# Reading an Antibody Interface on a Gliding Motility Domain

A lysine on a β-strand gives this site much of its character: its positive charge is something a binder can answer. Around it lie nonpolar side chains, further lysines and a polar loop. The target is the gliding motility-associated C-terminal domain-containing protein, from Bacteria, and the binder is an antibody Fv. Structures and outcomes alike come from a prediction model, not from measurement, and may not reflect real binding.

Target sequence: MLICRIPEGISPNNDGFNDTFELKGYDVKSLKIYNRYGKLVYSSTNYADNWDGRSNNGDKLPVGTYYYHMIYNENAVKTGWVYVNY

Starting binder sequence: VH: QVQLVQSGAEVKKPGSSVKVSCKASGGTFSGSAISWVRQAPGQGLEWMGWIIPDLDATNYAQKFQGRVIITADESSNTAYMELNSLKSEDTAVYYCAKSDLDEDEDGTDYYPTPFDIWGQGTMVTVSS VL: DIVLTQTPLSLPVSLGDQASISCRSSQSLDDSNGDSALHWYLQKPGQSPKLLIYKASNRASGVPDRFSGSGSGTDFTLKISRVEAEDLGVYFCSQTSPNSLPTFGAGTKLELK

A model of the two together, with the target as the first chain:
């Protein structure tokens, strides 16, 4: 099985490309996104590949680097970053 | 050497909740996962869930999902396990156990290793 | 989740005997480093479990060399070369594969005849 590369960026401008943070090949049970100050700005359980650079209350997040913590498969944890640019 | 010291025994009524604490002594939780494992009288060991305090990450066994809340307070080096809606079958000794985080070859994945340090256990009895 | 099957469930011994305990996994526990995510614990009467062997064959700190672990894939063995009174209790195998929640075998009670 090929290991799917986690995207390093999203561009949520509704052009049909890179509009959401897609984690294909991962069965993501929990996704948390933090800003550069360490504040949680987005979280989801049973993630559906649909984070479009907005906070949970729907506010558009500023352009920049965000940090993710995810639990995937049954008991694996992965961390990394994703750049949001519109 | 890190030691895990748990709160004392509790007697609870069905339908109530219990919150057990687990304090690290002689070290910190940094770089660790803290699991909760229970053992009903005369029975084997049952993993309930863990927290990785550095990542604010938790995972729960499906059997306990919705009834268990695992938290940690890094300033006090204390982890907590709260079990809600208690039933008589929840009567057990509850252990906290510490493990290191193992990383894959690329250093991007983490998962708990074996439980190398265990607390002394907390007896929770649920009876009318 | 990965099921671990221990045999025997009860192992009566005399002091000085060799003892052998088996743990069989429903799935391979091997990882990409050549290690197996299979561990052994001893729970003495009235005590918490204590780690004996990690990654199939590595003795934890302070564990006497009369304890040895072996195996890979799905079949694992814990051996005690000369049983001493302090070795009595219940032995559990456990797995920490990232593709499963942690699970334990049912335990093997090592007891005097």
């Amino acid at each position: 099985m090929l290991i799917c590369r986690i995207p390093e960026g999203i561009s949520p401008n509704n052009d049909g490309f890179n509009d959401t943070f897609e984690l294909k090949g991962y069965d993501v049970k929990s996704l948390k996104i933090y800003n550069r100050y360490g504040k949680l700005v987005y979280s989801s359980t049973n993630y559906a590949d649909n984070w479009d650079g907005r906070s949970n209350n729907g506010d558009k997040l500023p352009v920049g680097t965000y940090y993710y913590h995810m639990i995937y498969n049954e008991n694996a944890v992965k961390t990394g970053w994703v750049y949001v640019n519109y | 050497q890190v030691q895990l010291v748990q709160s004392g025994a509790e007697v609870k009524k069905p339908g109530s909740s219990v919150k057990v604490s687990c304090k690290a002594s002689g070290g910190t939780f940094s770089g660790s996962a803290i699991s909760w494992v229970r053992q009903a009288p005369g029975q084997g060991l049952e993993w309930m869930g863990w927290i990785i305090p550095d990542l604010d990450a938790t995972n729960y066994a499906q059997k306990f999902q919705g009834r268990v809340i695992i938290t940690a307070d890094e300033s006090s080096n204390t982890a907590y396990m709260e079990l809600n809606s208690l039933k008589s079958e929840d009567t057990a000794v509850y252990y906290c156990a510490k493990s290191d985080l193992d990383e894959d070859e690329d250093g991007t994945d983490y998962y708990p290793t074996p439980f190398d340090i265990w607390g002394q256990g907390t007896m929770v009895t649920v009876s009318s | 989740d990965i099921v671990l099957t221990q045999t025997p469930l009860s192992l009566p011994v005399s002091l000085g005997d060799q003892a052998s305990i088996s743990c069989r996994s429903s799935q391979s526990l091997d990882d990409s480093n050549g290690d197996s995510a299979l561990h052994w614990y001893l729970q003495k009467p009235g005590q918490s479990p204590k780690l004996l062997i990690y990654k199939a064959s590595n003795r934890a700190s302070g564990v006497p060399d009369r304890f040895s672990g072996s195996g890979s894939g799905t079949d694992f063995t814990l051996k005690i070369s000369r049983v001493e009174a302090e070795d009595l209790g219940v032995y559990f195998c456990s797995q920490t594969s990232p593709n499963s929640l942690p699970t334990f075998g049912a335990g093997t009670k090592l007891e005097l005849k």

Residues are numbered sequentially along each chain; HC and LC mark the binder's heavy and light chains. The lysine is target K32, which HC D56 meets with a salt bridge and a backbone hydrogen bond. Beside D56 in CDR-H2, HC W50 packs on target I71, N75 and V77, HC L55 packs on H69 and T79, and HC N59 reaches I71, E74 and N75. From CDR-H3, HC D109 forms a salt bridge with target K78, and HC Y110 pairs with V77 through the backbone. The light chain contributes LC P98 and LC L101, near target N75 and A76.

## 1. LC S100N

The first mutant changes LC S100, in CDR-L3, to asparagine. The serine makes only slight contact with target E74 and N75. The change leaves predicted affinity about level, and the starting design remains the best design so far. N100 adds a light touch on N73 but no firm contact. The larger polar side chain probably finds little to hold at this edge.

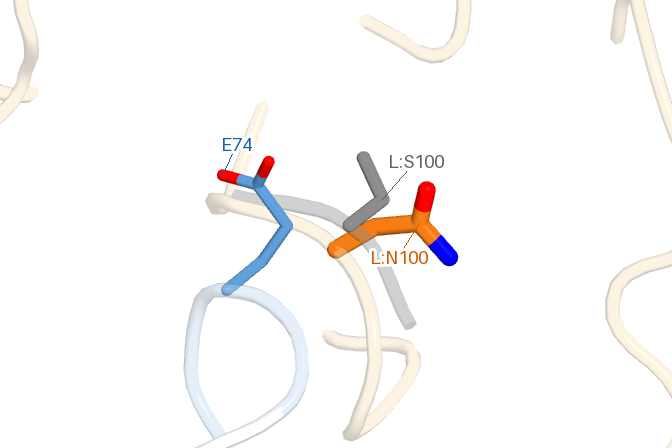
Close-up of LC S100N near target E74, with the old side chain in gray, the new one orange and the target blue. Throughout, dashed lines are the polar contacts of just the one model drawn; the text counts only contacts that most of the models share.

## 2. HC A57L

HC A57 sits in CDR-H2, where its small side chain just grazes target I71. Here it becomes leucine. The mutant scores far above its parent and becomes the best design so far. L57 packs on H69, I71 and V77, and HC Y110 now also packs on T79. The likely reason is size: leucine offers the nonpolar strand surface much more to pack against than alanine does.

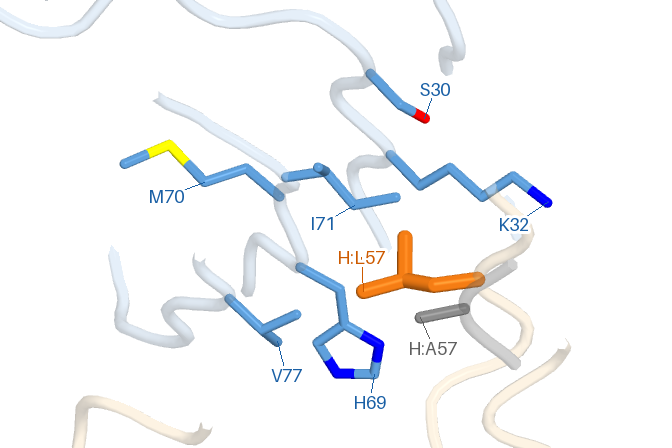
Close-up of HC A57L with target S30, K32, H69, M70, I71 and V77.

## 3. HC D56E

This mutant replaces HC D56, the partner of target K32, with glutamate. The charge stays and the side chain grows by one carbon. The change is predicted to impair binding severely, and it is not kept. The model no longer settles on a reliable pose, so E56 has no contacts to describe. Since the charge is unchanged, the extra length is the likely problem.

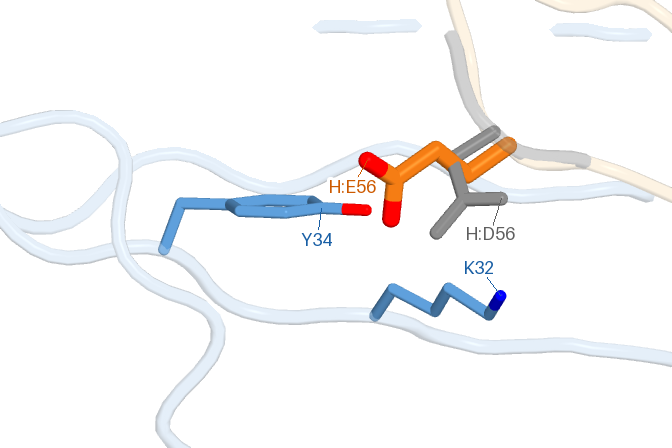
Close-up of HC D56E, laid onto the earlier design's pose, with target K32 and Y34.

## 4. HC L55F

HC L55 packs on target H69 and T79, and its backbone hydrogen-bonds to H69. The change is to phenylalanine. Predicted affinity decreases sharply, so L55 stays. The binder takes up a different pose, in which F55 packs on Y34, Y67, H69 and T79 but the backbone bond to H69 is gone. More contacts do not mean a better design here; the bulky ring probably does not fit the original arrangement.

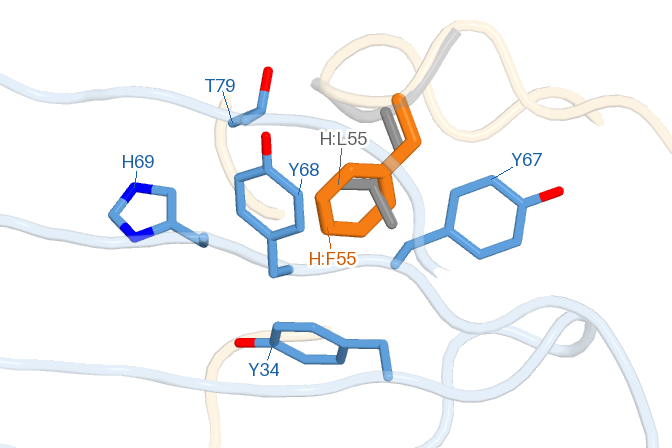
Close-up of HC L55F, with the old binder laid onto the new pose, and target Y34, Y67, Y68, H69 and T79.

## 5. HC L57Q

The leucine at HC 57, packed on target H69, I71 and V77, is exchanged for glutamine, a polar side chain of broadly similar size. The mutant ranks far worse and is set aside. No dependable pose emerges. Glutamine's polar end is probably a poor match for the nonpolar surface that leucine covers.

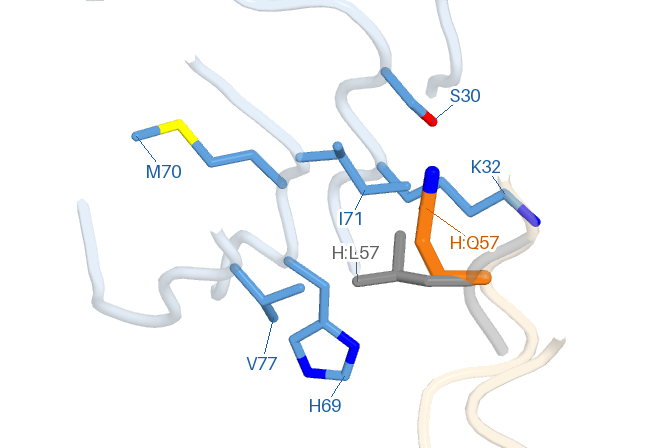
Close-up of HC L57Q, laid onto the earlier design's pose, with target S30, K32, H69, M70, I71 and V77.

## 6. HC L57F

The same leucine, with the same three target partners, now gives way to phenylalanine, which is nonpolar but larger and aromatic. This too is computed to be strongly unfavorable, and L57 is retained. Once more the predicted pose is unreliable. Nonpolar character alone seems not to be enough; the ring is probably too large or too rigid for the space.

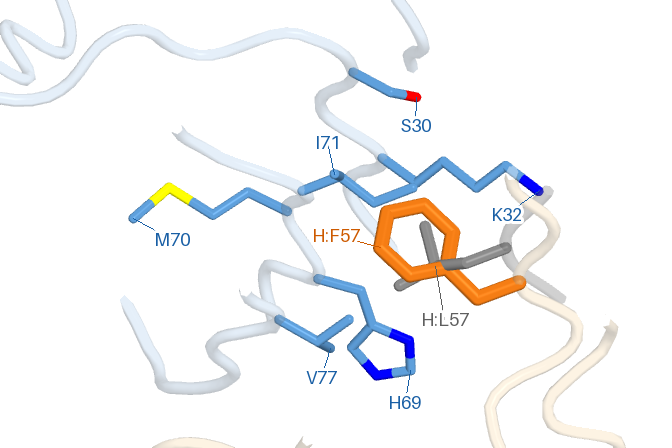
Close-up of HC L57F with target S30, K32, H69, M70, I71 and V77.

## 7. HC L55I

Back at HC L55, which packs on target H69 and T79, the change is to isoleucine. It has the same atoms as leucine but branches closer to the backbone. The mutant scores far below the best design so far, which stands. The model gives no trustworthy placement for I55. With size and polarity matched, side-chain shape is the likeliest culprit.

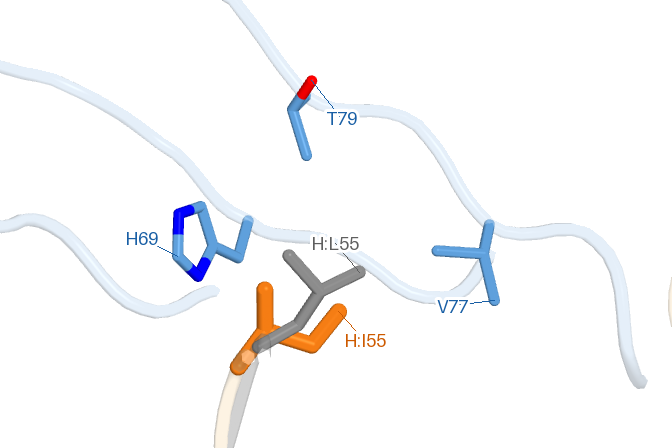
Close-up of HC L55I, laid onto the earlier design's pose, with target H69, V77 and T79.

## 8. HC T58D

HC T58, also in CDR-H2, lies at the margin of the interface, with a faint contact to target I71. The change is to aspartate. It is predicted to improve binding, and the mutant becomes the best design so far. D58 itself touches I71 no more than T58 did. Elsewhere, LC N99 gains a hydrogen bond to N73, while HC W50 no longer packs on I71. These contacts do not clearly explain the gain, though a negative charge may suit a site with several lysines.

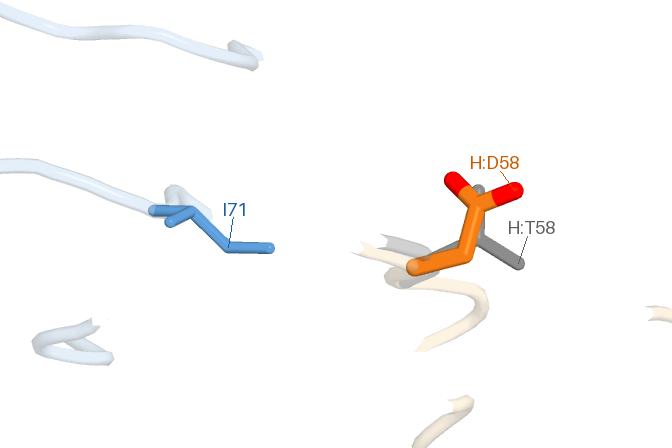
Close-up of HC T58D with target I71.

## 9. HC N59M

HC N59 packs on target I71, and its side chain hydrogen-bonds to N75 and to the backbone of E74. Methionine takes its place. Predicted affinity falls steeply, and N59 is kept. The model finds no convincing pose. Methionine cannot replace asparagine's side-chain hydrogen bonds, which is the probable cause.

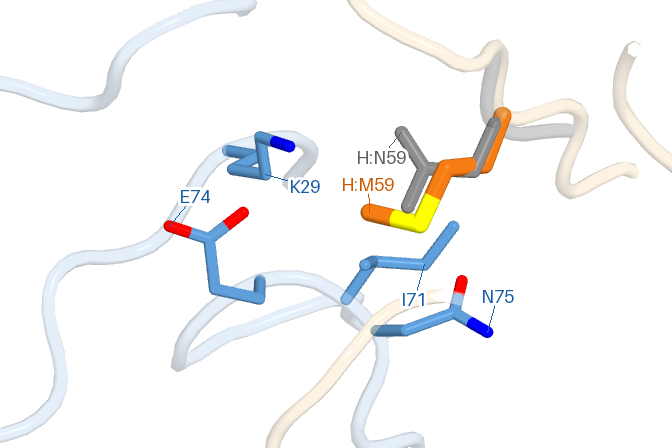
Close-up of HC N59M, laid onto the earlier design's pose, with target K29, I71, E74 and N75.

## 10. HC N59Y

At the same asparagine, with its contacts to target I71, E74 and N75, the change is now to tyrosine, which is much larger but can still hydrogen-bond. The mutant ranks far worse, and the best design so far is unchanged. Y59 packs on K29 and E74 and hydrogen-bonds to E74, but the contacts with I71 and N75 are lost. HC W50 also loses its hydrogen bond to N75, and LC P98 its backbone pairing with A76. Tyrosine's bulk probably disturbs the neighboring contacts.

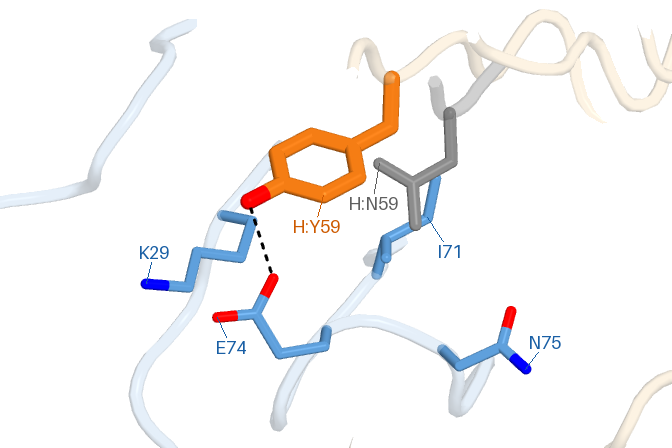
Close-up of HC N59Y with target K29, I71, E74 and N75.

## 11. HC L57M

HC L57, which in the current best design packs on target H69, M70 and I71, becomes methionine, another nonpolar side chain but a more flexible one. The change is computed to be unfavorable, plainly though not drastically, so leucine stays. M57 keeps all three contacts and adds K32, so local packing does not explain the drop. Methionine's flexibility may carry a cost; LC N99 also loses its hydrogen bond to N73.

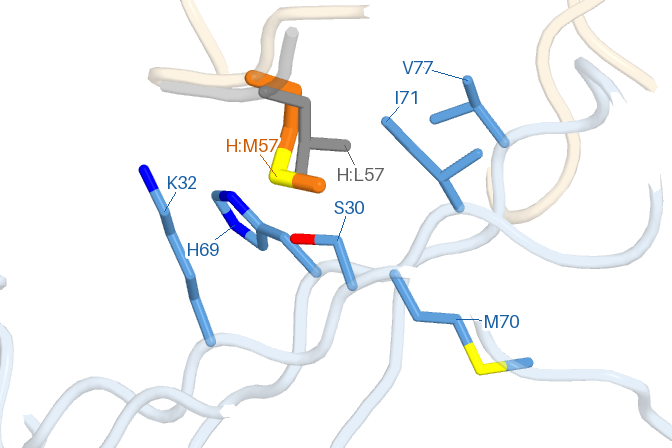
Close-up of HC L57M with target S30, K32, H69, M70, I71 and V77.

## 12. HC D109T

In CDR-H3, HC D109 forms a salt bridge with target K78 and hydrogen-bonds to Y72. Threonine replaces it, removing the charge. The mutant ranks better than its parent and becomes the best design so far. T109 packs on Y72 and hydrogen-bonds to K78, while HC D106 now forms a salt bridge with that lysine. HC W50 packs on I71 again, and HC L57 on V77. With so many shifts no single contact can be credited, but a charge at 109 appears unnecessary.

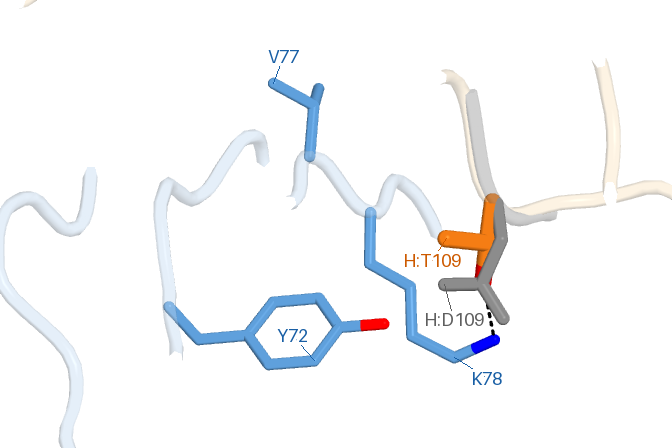
Close-up of HC D109T with target Y72, V77 and K78.

## 13. HC W50L

HC W50 packs on target I71, N75 and V77 and hydrogen-bonds to N75. Here leucine replaces it. The change is predicted to impair binding greatly, and the tryptophan stays. L50 merely brushes N75, HC L57 no longer packs on V77, and HC N59 loses a hydrogen bond to K29. Leucine is probably too small to cover the same surface, and it cannot form the side-chain hydrogen bond.

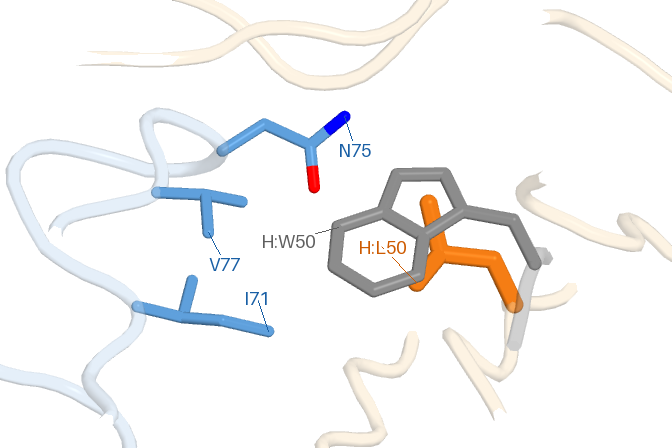
Close-up of HC W50L with target I71, N75 and V77.

## 14. HC T109Y

HC T109, which packs on target Y72 and hydrogen-bonds to K78, becomes tyrosine. Predicted affinity hardly moves, and the best design so far keeps its threonine. Y109 packs on K78 but gives up the other two contacts. The ring's packing on the lysine may roughly offset what is lost.

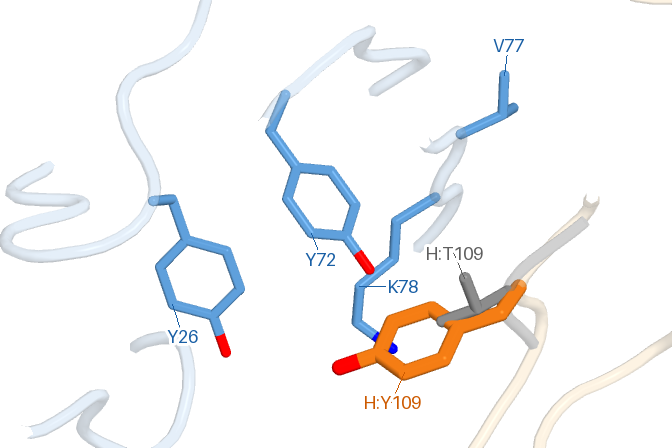
Close-up of HC T109Y with target Y26, Y72, V77 and K78.

## 15. HC D106K

HC D106 forms a salt bridge with target K78. The change to lysine reverses its charge. The mutant ranks level with the best design so far, which is left as it was. K106 has no lasting contact with the target. The salt bridge therefore seems to add little, and the new lysine probably points away from K78.

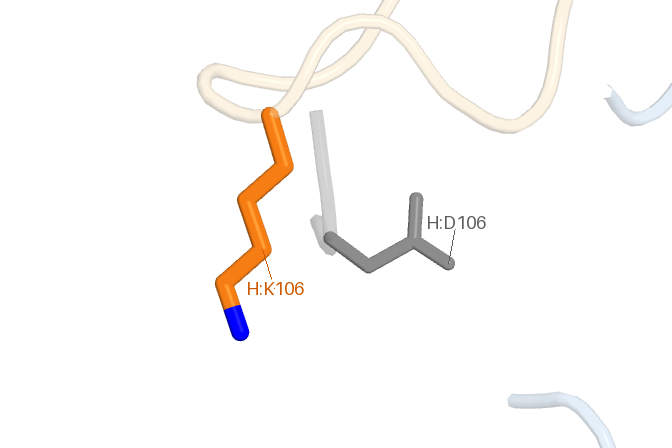
Close-up of HC D106K, with the old binder laid onto the new pose and no target residue near enough to be drawn.

## 16. HC D106E

The same aspartate, with its salt bridge to target K78, is now changed to glutamate, which keeps the charge on a longer side chain. Again the score is essentially unchanged, and D106 is retained. E106 grazes K78 without a firm salt bridge, while LC N99 regains its hydrogen bond to N73. This fits a position where the charge contact matters little.

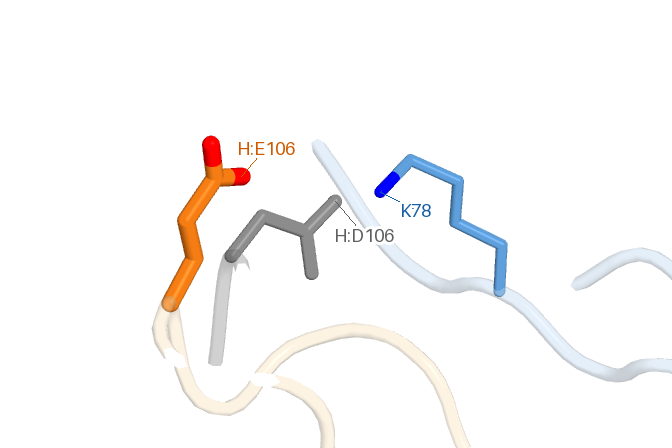
Close-up of HC D106E with target K78.

## 17. HC P112K

HC P112, near the end of CDR-H3, touches target N75 only lightly. Lysine replaces it. The change is computed to be neutral, and the proline stays. K112 makes no steady contact, yet the loop rearranges: HC E103 and G107 now hydrogen-bond to T79, while HC T109 loses its bond to K78 and D106 its salt bridge. The gains and losses may roughly cancel.

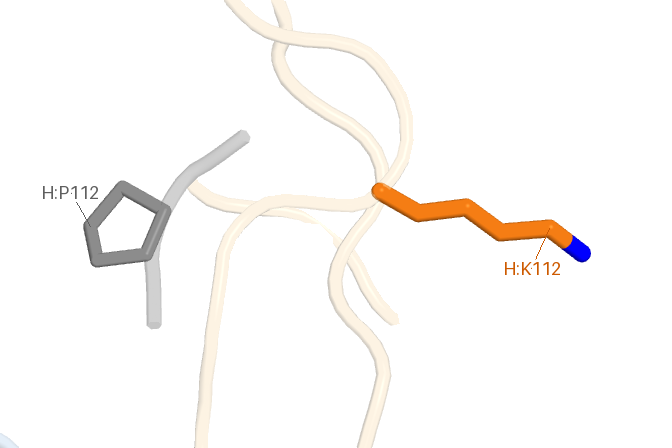
Close-up of HC P112K, with the old binder laid onto the new pose and no target residue near enough to be drawn.

The overall best design is the one carrying HC A57L, T58D and D109T, and it ranks far better than the start.

Final binder sequence: VH: QVQLVQSGAEVKKPGSSVKVSCKASGGTFSGSAISWVRQAPGQGLEWMGWIIPDLDLDNYAQKFQGRVIITADESSNTAYMELNSLKSEDTAVYYCAKSDLDEDEDGTTYYPTPFDIWGQGTMVTVSS VL: DIVLTQTPLSLPVSLGDQASISCRSSQSLDDSNGDSALHWYLQKPGQSPKLLIYKASNRASGVPDRFSGSGSGTDFTLKISRVEAEDLGVYFCSQTSPNSLPTFGAGTKLELK

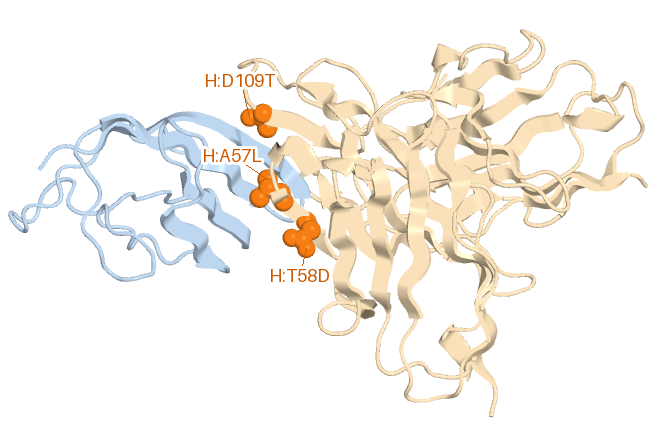
The whole final complex, with the target in pale blue, the binder in pale orange and the side chains that differ from the start as orange spheres.

## What this target wants from a binder

The predictions favor a binder that grips the target through CDR-H2 with closely fitted side chains. HC 50 calls for a broad aromatic that can also hydrogen-bond: tryptophan covers I71, N75 and V77, and leucine does not. HC 55 and HC 57 both favor leucine. At 55, a ring or a branch nearer the backbone is strongly unfavorable; at 57, alanine is too small, glutamine too polar and phenylalanine too bulky, while methionine is a milder step down.

HC 56 favors aspartate opposite K32, and the longer glutamate is best avoided even though its charge is right. HC 59 favors a compact, polar asparagine near E74 and N75, not methionine or tyrosine. At HC 58, aspartate is modelled as better than threonine, for reasons the contacts leave open.

CDR-H3 is more forgiving where it was tested. HC 109 does better with threonine than with aspartate, and tyrosine serves about as well as threonine. HC 106 and 112, like LC 100, tolerate the changes tried, so a salt bridge to K78 looks optional. HC T108 and Y110 and LC P98 and L101 also make contacts, but they were never varied, so their importance remains open. The broad lesson is to fit the nonpolar strand and K32 precisely first, and to expect less from new charges or bulk at the edges.